Scientist: A tyrosine sits on a helix of our target, FlgN from Pricia antarctica, amid a site of mixed greasy and charged side chains. The candidate binder is a nanobody, and both chains are numbered sequentially, with no antibody scheme.

Target, possibly a single domain: METLTQRPPVIREIDRNALVIRLERNQKDLLQLKSQLNSYRCEPKTHMLFEYIENLKNGMERLRISNLEIIGGLRQQRKAISDLIERAKLQLLKFNQLKEGVADYLARCMNH

Starting nanobody: EVQLVESGGGLVQAGGSLRLSCVASGIIIFSVRMAWYRQPPGNERDWVATIRRGMIDYADSVKGRFTVSRDNAKNTLYLQMNSLEPEDTATYYCWDDLFEIWGQGTLVTVSS

Folding the sequences together gives this model.
Amino acid sequence: METLTQRPPVIREIDRNALVIRLERNQKDLLQLKSQLNSYRCEPKTHMLFEYIENLKNGMERLRISNLEIIGGLRQQRKAISDLIERAKLQLLKFNQLKEGVADYLARCMNH
Amino acid sequence: EVQLVESGGGLVQAGGSLRLSCVASGIIIFSVRMAWYRQPPGNERDWVATIRRGMIDYADSVKGRFTVSRDNAKNTLYLQMNSLEPEDTATYYCWDDLFEIWGQGTLVTVSS
């Protein structure tokens, strides 16, 4: 279900290429993000943190798979481009939320 | 596992107020885009409000009457509903955008 929708039917080649580039960068950055979570210095110390890190890892895997599907679709142009553009924008938003969630987890885990 | 549990619904007269709660587990609600939706009887779910960090957006139909807030220590999202009208009658749902989890909902009935 979408909470932020923009329904322009206009599809521009520049927007598609920019989205693919951003999605490909996010795909690479996911590996780095997973490495941060797997650091032995950030072992969860509470049940809540343990559940949160597991949920973050699962969210990363779901994002990785759907990101590849969207990139493939945009490159092949076999689906309605406007639908794929909207899905790509949502993927970018979800990636930013994952990054912030990881940062918040690490801040709690490292405890200052 | 991410869980969202809504509470605080009930029967209230027009012009009255209610505060709904959504208790989250398995996430840190500050880091995740959260939303309130409502489903009037016999209709589809309608977006009510979205919160992420310090940014809050409201549907036009509830602006000025509804307020979203959160208590990070209790990991709880709130919806304060004032000046209730019969058309606000609905089951209200909490939504987590990152993990795509719905709560089970809490019924609000506004009588004239």

How do they meet?

Colleague: That tyrosine is the target's Y52, and the binder's I28 rests against it. The binder's CDR2 arginines pair with target E100, while CDR3 reaches target N55, K94 and Q97. All structures and binding effects here are computed, and only experiments could confirm them.

Scientist: Each step mutates the best binder so far, the parent sequence. Any binding benefit from F to Y at position 99?

Colleague: Yes, a predicted benefit, so this becomes the parent sequence. In CDR3, F99 lies against target N55 and L56. Tyrosine stays on N55 and hydrogen-bonds to its backbone, while its own backbone bonds to target R62. These polar links probably outweigh losing the L56 contact and the salt bridge from binder R53 to target D104.

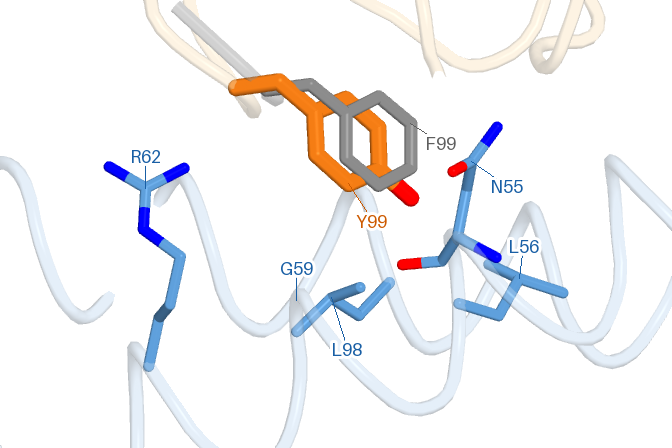
F to Y at position 99 near target N55, L56 and R62, with the old side chain gray, the new one orange and target residues blue. In every panel, a dashed line is a polar contact in that particular model; the discussion ignores those that don't recur across predictions.

Scientist: I'm worried I to F at position 28 might wreck binding. Should I be?

Colleague: No, it should enhance it greatly, and we keep it. This CDR1 residue still meets target Y52 and R108, but now reaches M48 too. The broad ring plausibly covers that patch better than isoleucine. Binder I27 also settles against target Y52 and binder F30 against target D104, though binder E1 loses a backbone hydrogen bond to target N55.

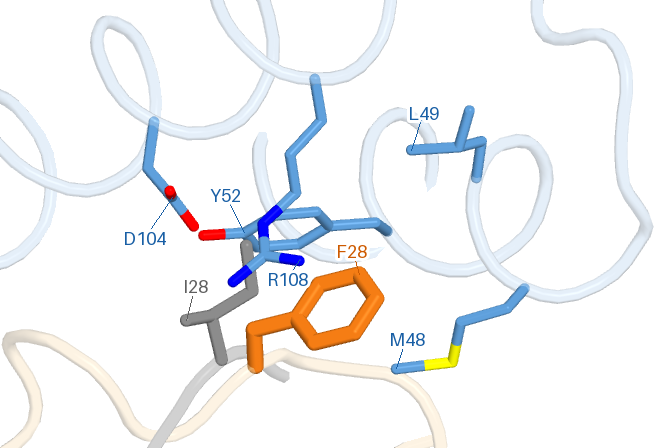
I to F at position 28, beside target M48, Y52 and R108.

Scientist: Up, down, or flat: binding after Y back to F at position 99?

Colleague: Down, by prediction, so the tyrosine stays. The ring still touches target N55, but the hydrogen bond to that residue's backbone is gone, and binder F30 leaves target D104. The hydroxyl seems useful in this setting.

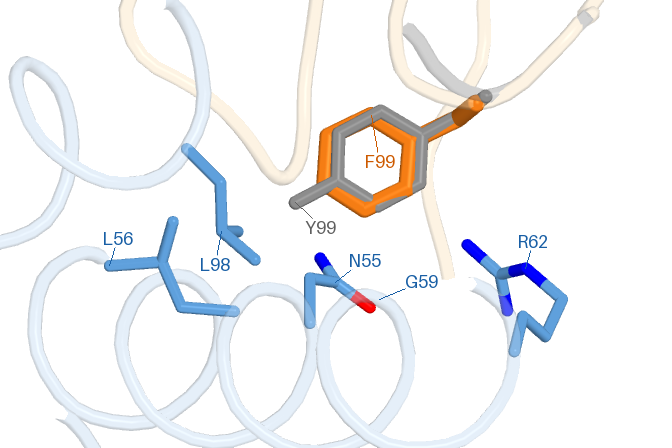
Y to F at position 99, near target N55, L56 and R62.

Scientist: Any benefit from combining R to Y at position 52, D to E at position 97 and Y to F at position 99?

Colleague: Yes, predicted binding improves, and all three enter the parent sequence. In CDR2, the new tyrosine trades a salt bridge with target E100 for a hydrogen bond, and leans on target Q97. In CDR3, the longer E97 keeps the hydrogen bond to target Q97 and reaches target L90 and L93. F99 again gives up its bond to the target's N55 backbone, while binder E1 regains its own bond to N55. Since F99 alone is unfavorable, the gain presumably comes from position 52, 97 or both.

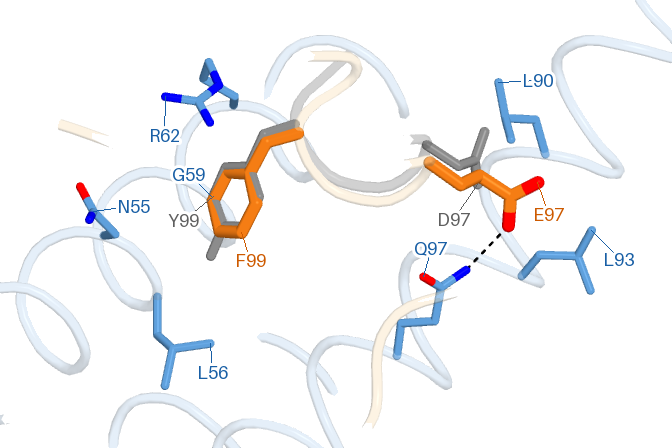
Y to F at position 99 and D to E at position 97, with target N55, L90, L93 and Q97.

Scientist: Should I worry that V to L at position 32 might wreck binding?

Colleague: No, it seems to leave predicted binding alone, and the parent sequence stands. Either side chain at this CDR1 position only grazes target Q97, so the extra carbon probably has little to grip. Binder E1 loses its bond to target N55 at no evident cost.

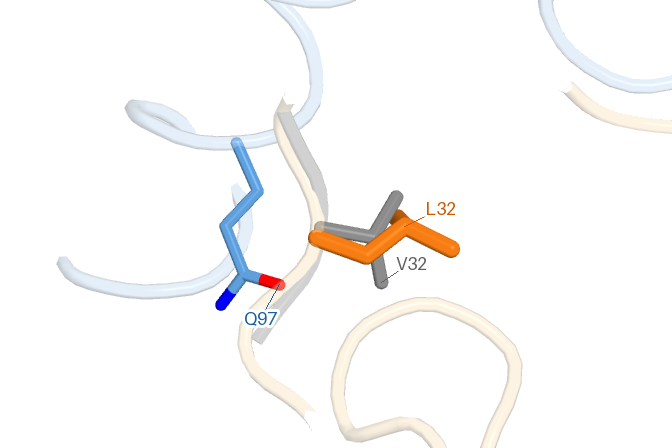
V to L at position 32, near target Q97.

Scientist: Up, down, or flat after E to D at position 100?

Colleague: Predicted binding goes down, so we keep glutamate. The binder's E100, in CDR3, lies along target K94 and forms a salt bridge with it. Aspartate has the same charge but holds no lasting contact, probably because it is a carbon too short. A new hydrogen bond from binder S31 to target D104 doesn't make up for that.

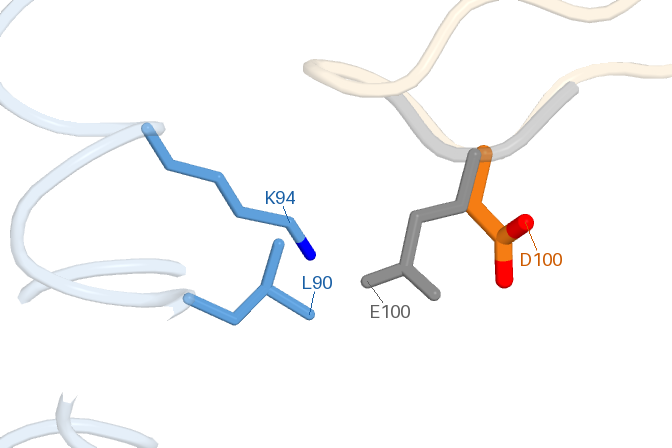
E to D at position 100, near target L90 and K94.

Scientist: Any binding benefit from F to Y at position 28, S to Y at position 31 and Y to R at position 52 together?

Colleague: None. The set is a large predicted liability, with no reliable bound arrangement, and we drop it. In the parent sequence, F28 covers target M48, Y52 and R108, S31 touches target E100, and the binder's Y52 engages target Q97 and E100. Added bulk in CDR1 might crowd the interface, but no single mutation can be blamed.

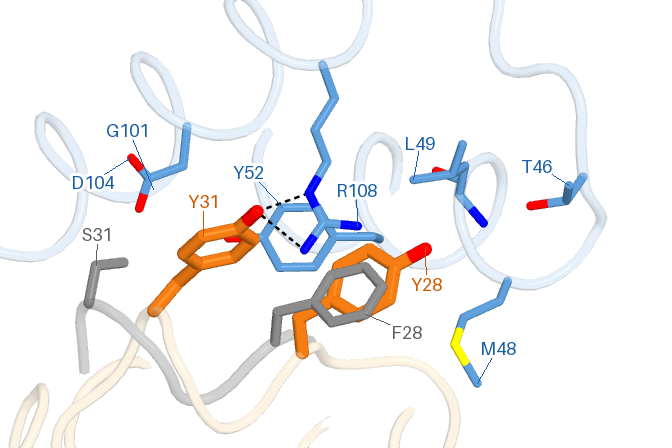
F to Y at position 28 and S to Y at position 31, with target M48, Y52, D104 and R108.

Scientist: I'm worried about R to Y at position 33, Y to F at position 52 and L to F at position 98 in one step. Should I be?

Colleague: Yes, binding is predicted to worsen sharply, and the placement becomes uncertain, so none is kept. All three original residues meet target Q97: R33 through a backbone hydrogen bond, the binder's Y52 and L98 through close contact. The step adds rings there and removes the hydroxyl that can bond to target E100, and those effects can't be separated.

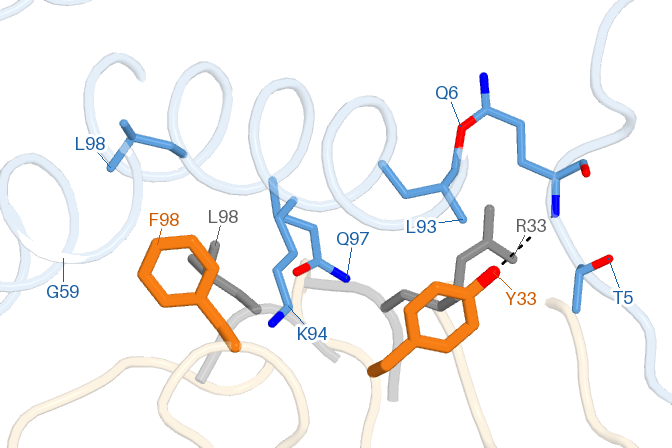
L to F at position 98 and R to Y at position 33, with target K94, Q97 and L98.

Scientist: Up, down, or flat: binding after E to G at position 97?

Colleague: Far down in the prediction, so E97 stays. Glycine gives up the contacts with target L90 and L93 and the hydrogen bond to target Q97, and binder I27 slips off target Y52. Glutamate seems to serve twice here, with a greasy stem and a polar tip. Glycine may also loosen the loop.

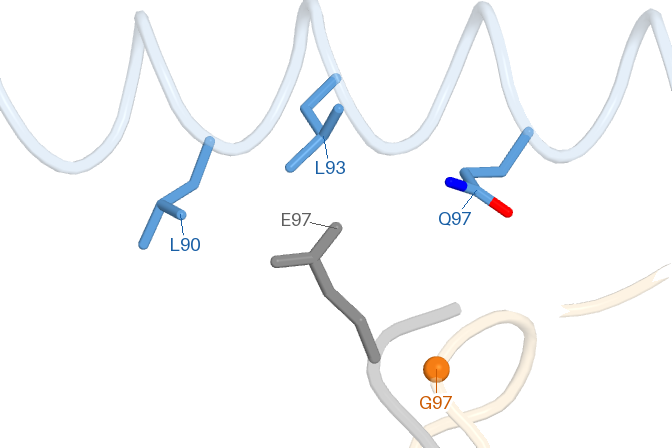
E to G at position 97, facing target L90, L93 and Q97.

Scientist: Any benefit from F to S at position 30?

Colleague: No predicted benefit, no harm, and the parent sequence is unchanged. Both residues merely brush target D104 and R108, although binder I27 loses contact with target Y52. This CDR1 ring appears to contribute little at the interface's edge.

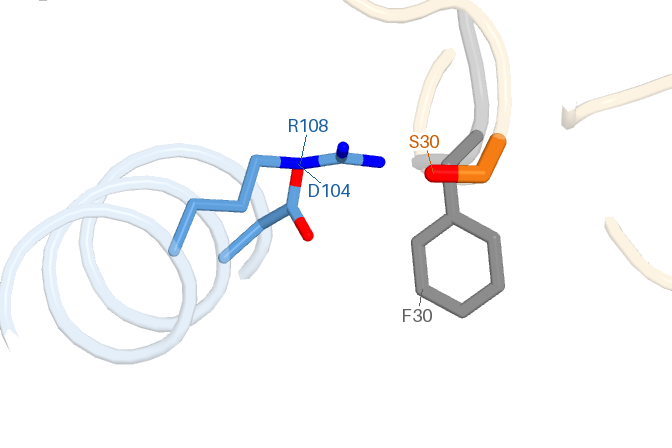
F to S at position 30, near target D104 and R108.

Scientist: Might R to K at position 53 wreck binding?

Colleague: No, predicted binding is about the same, so R53 remains. Lysine loses arginine's snug fit against target E100 but keeps the salt bridge, suggesting that positive charge matters more than shape at this CDR2 position.

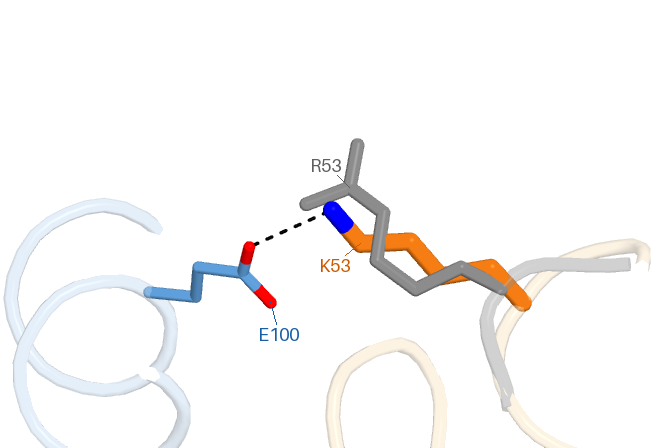
R to K at position 53, opposite target E100.

Scientist: Up, down, or flat after L to E at position 98?

Colleague: Steeply down, by prediction, with no convincing docked structure, so leucine stays. The binder's L98 nestles among the target's K94, Q97 and L98. Despite the nearby lysine, this spot probably offers mostly hydrocarbon surface, where burying a charge is costly.

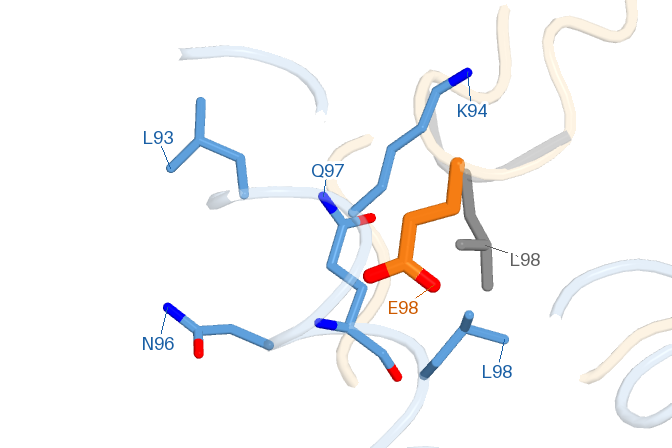
L to E at position 98, laid onto the parent sequence's pose near target K94, Q97 and L98.

Scientist: Any binding benefit from F to R at position 99?

Colleague: None. It's a severe predicted liability, and we discard it. F99 rests on target N55, whereas the arginine variant has no trustworthy placement. Both phenylalanine and tyrosine fit here, so a ring seems preferred, and positive charge near target R62 may be unwelcome.

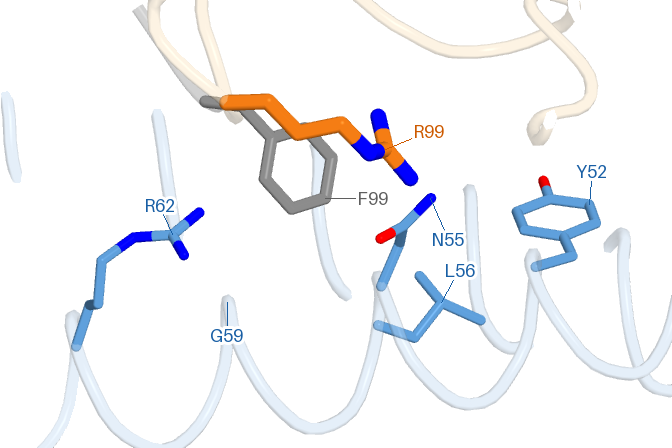
F to R at position 99, near target N55, L56 and R62.

Scientist: I'm worried G to S at position 26 might wreck binding. Should I be?

Colleague: Yes, binding is predicted to fall a long way, so glycine stays. G26, in CDR1, makes a backbone hydrogen bond to target N55, and with serine no dependable complex emerges. The loop may need a backbone shape that favors glycine, or simply lack room for a side chain.

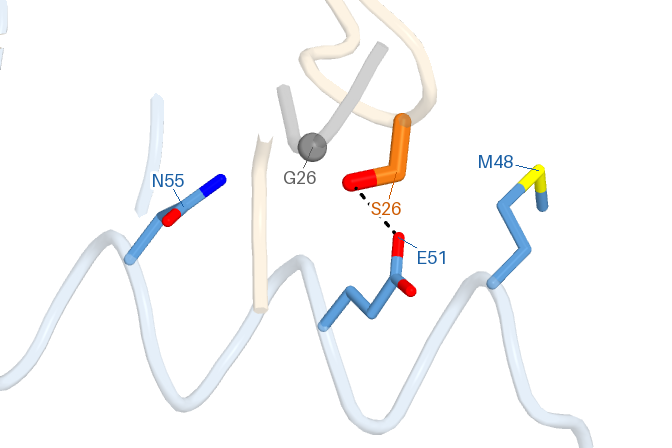
G to S at position 26, near target M48, E51 and N55.

Scientist: Up, down, or flat: binding after E to W at position 100?

Colleague: Well down in the prediction, and it isn't kept. Tryptophan lies against target L90 and K94 but cannot form the salt bridge. CDR1 contacts shift too: F28 gains target L49 and S31 moves from target E100 to D104, while I27 loses target Y52 and R33 loses its bond to target Q97. Together with the aspartate result, this suggests the position needs both charge and reach.

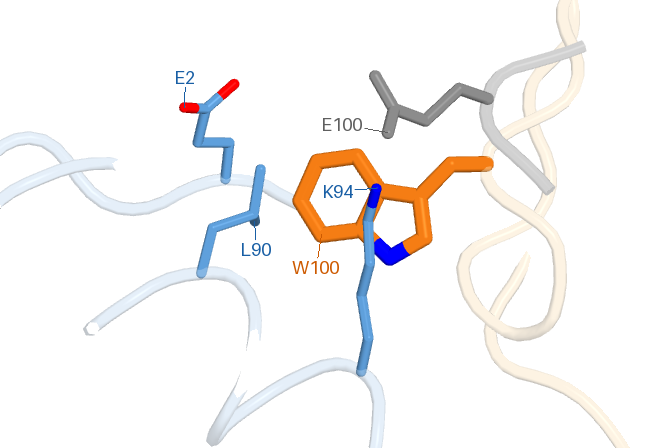
E to W at position 100, beside target L90 and K94.

Scientist: Any benefit from S to R at position 31?

Colleague: Neither benefit nor harm is predicted, so serine remains. Arginine touches target E100 as serine does, without gaining a salt bridge, and the binder's own E100 fits less closely against target K94. Placing a positive charge near an acid doesn't guarantee that they pair.

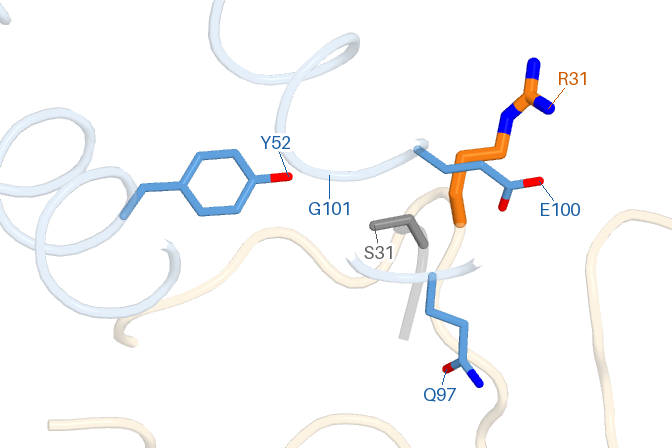
S to R at position 31, near target Q97, E100 and G101.

Scientist: Should I worry about S to N at position 31?

Colleague: No, it seems to leave predicted binding where it is, and the parent sequence holds. Asparagine keeps the same contact with target E100 and adds nothing. The position appears tolerant of polar side chains of different lengths.

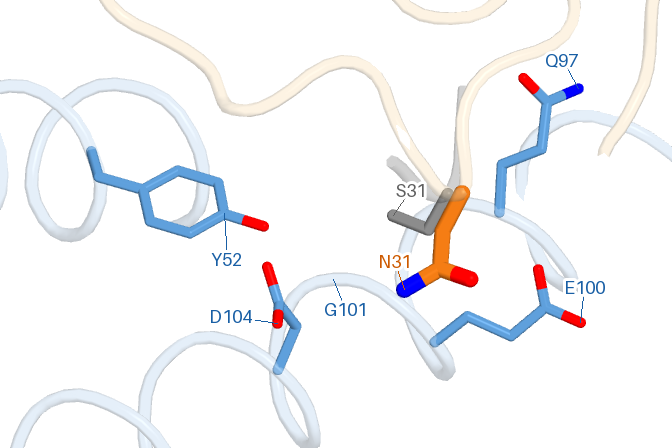
S to N at position 31, near target E100, G101 and D104.

Scientist: Up, down, or flat after R to Q at position 33?

Colleague: Predicted binding is far down, so R33 stays. The backbone hydrogen bond to target Q97 survives, so this residue's own contacts don't explain the drop. Elsewhere, the binder's Y52 loses its bond to target E100, E1 its bond to target N55, and I27 its contact with target Y52. Binder F28 gains target L49 and binder Y52 gains target L93. Arginine may help hold the surrounding loops in place.

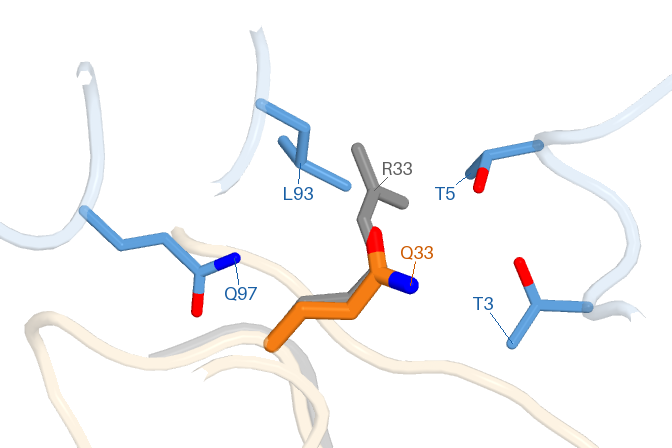
R to Q at position 33, near target L93 and Q97.

Scientist: Any binding benefit from R to E at position 33, R to G at position 53 and E to D at position 100 together?

Colleague: None. It's a major predicted liability with no credible bound structure, and we set it aside. The step replaces R33 beside target Q97, removes R53's charge opposite target E100, and shortens the partner of target K94. The aspartate is unfavorable alone, and a more negative binder may suit target E100 poorly, but each mutation's share is unknown.

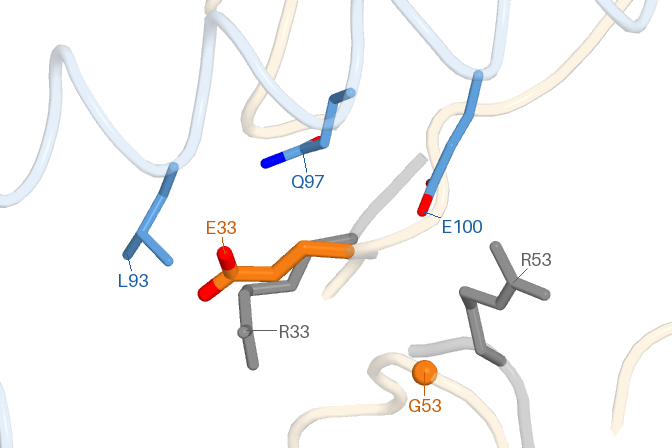
R to E at position 33 and R to G at position 53, laid onto the parent sequence's pose near target L93, Q97 and E100.

Scientist: Which design comes out best overall?

Colleague: The one carrying I to F at position 28, R to Y at position 52 and D to E at position 97, with position 99 back at phenylalanine. Its interface is modelled with confidence, and its predicted binding is far better than the starting nanobody's.

Final nanobody: EVQLVESGGGLVQAGGSLRLSCVASGIFIFSVRMAWYRQPPGNERDWVATIYRGMIDYADSVKGRFTVSRDNAKNTLYLQMNSLEPEDTATYYCWDELFEIWGQGTLVTVSS

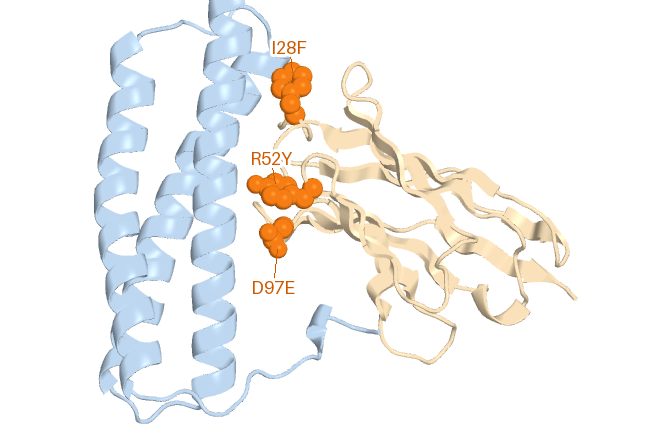
The whole final complex, with the target pale blue, the binder pale orange and side chains that differ from the start as orange spheres.

Scientist: So what does this target want from a binder?

Colleague: The predictions favor phenylalanine at binder position 28, covering target M48, Y52 and R108. In CDR3, they favor glutamate at 97 to reach target L90, L93 and Q97, leucine at 98, an aromatic ring at 99 against target N55, and glutamate at 100 to pair with target K94. Tyrosine at 99 beats phenylalanine where they are compared directly, but is untested with the final residues at 52 and 97.

They also favor keeping the binder's G26 and R33, with arginine or lysine at 53 facing target E100. Tyrosine at 52 fits there too, though its separate contribution is unknown. Positions 30, 31 and 32 tolerate the single mutations tried, without gain. The changes to avoid are serine at 26, glutamine at 33, glycine at 97, an acid at 98, arginine at 99, and a shorter or bulky uncharged side chain at 100.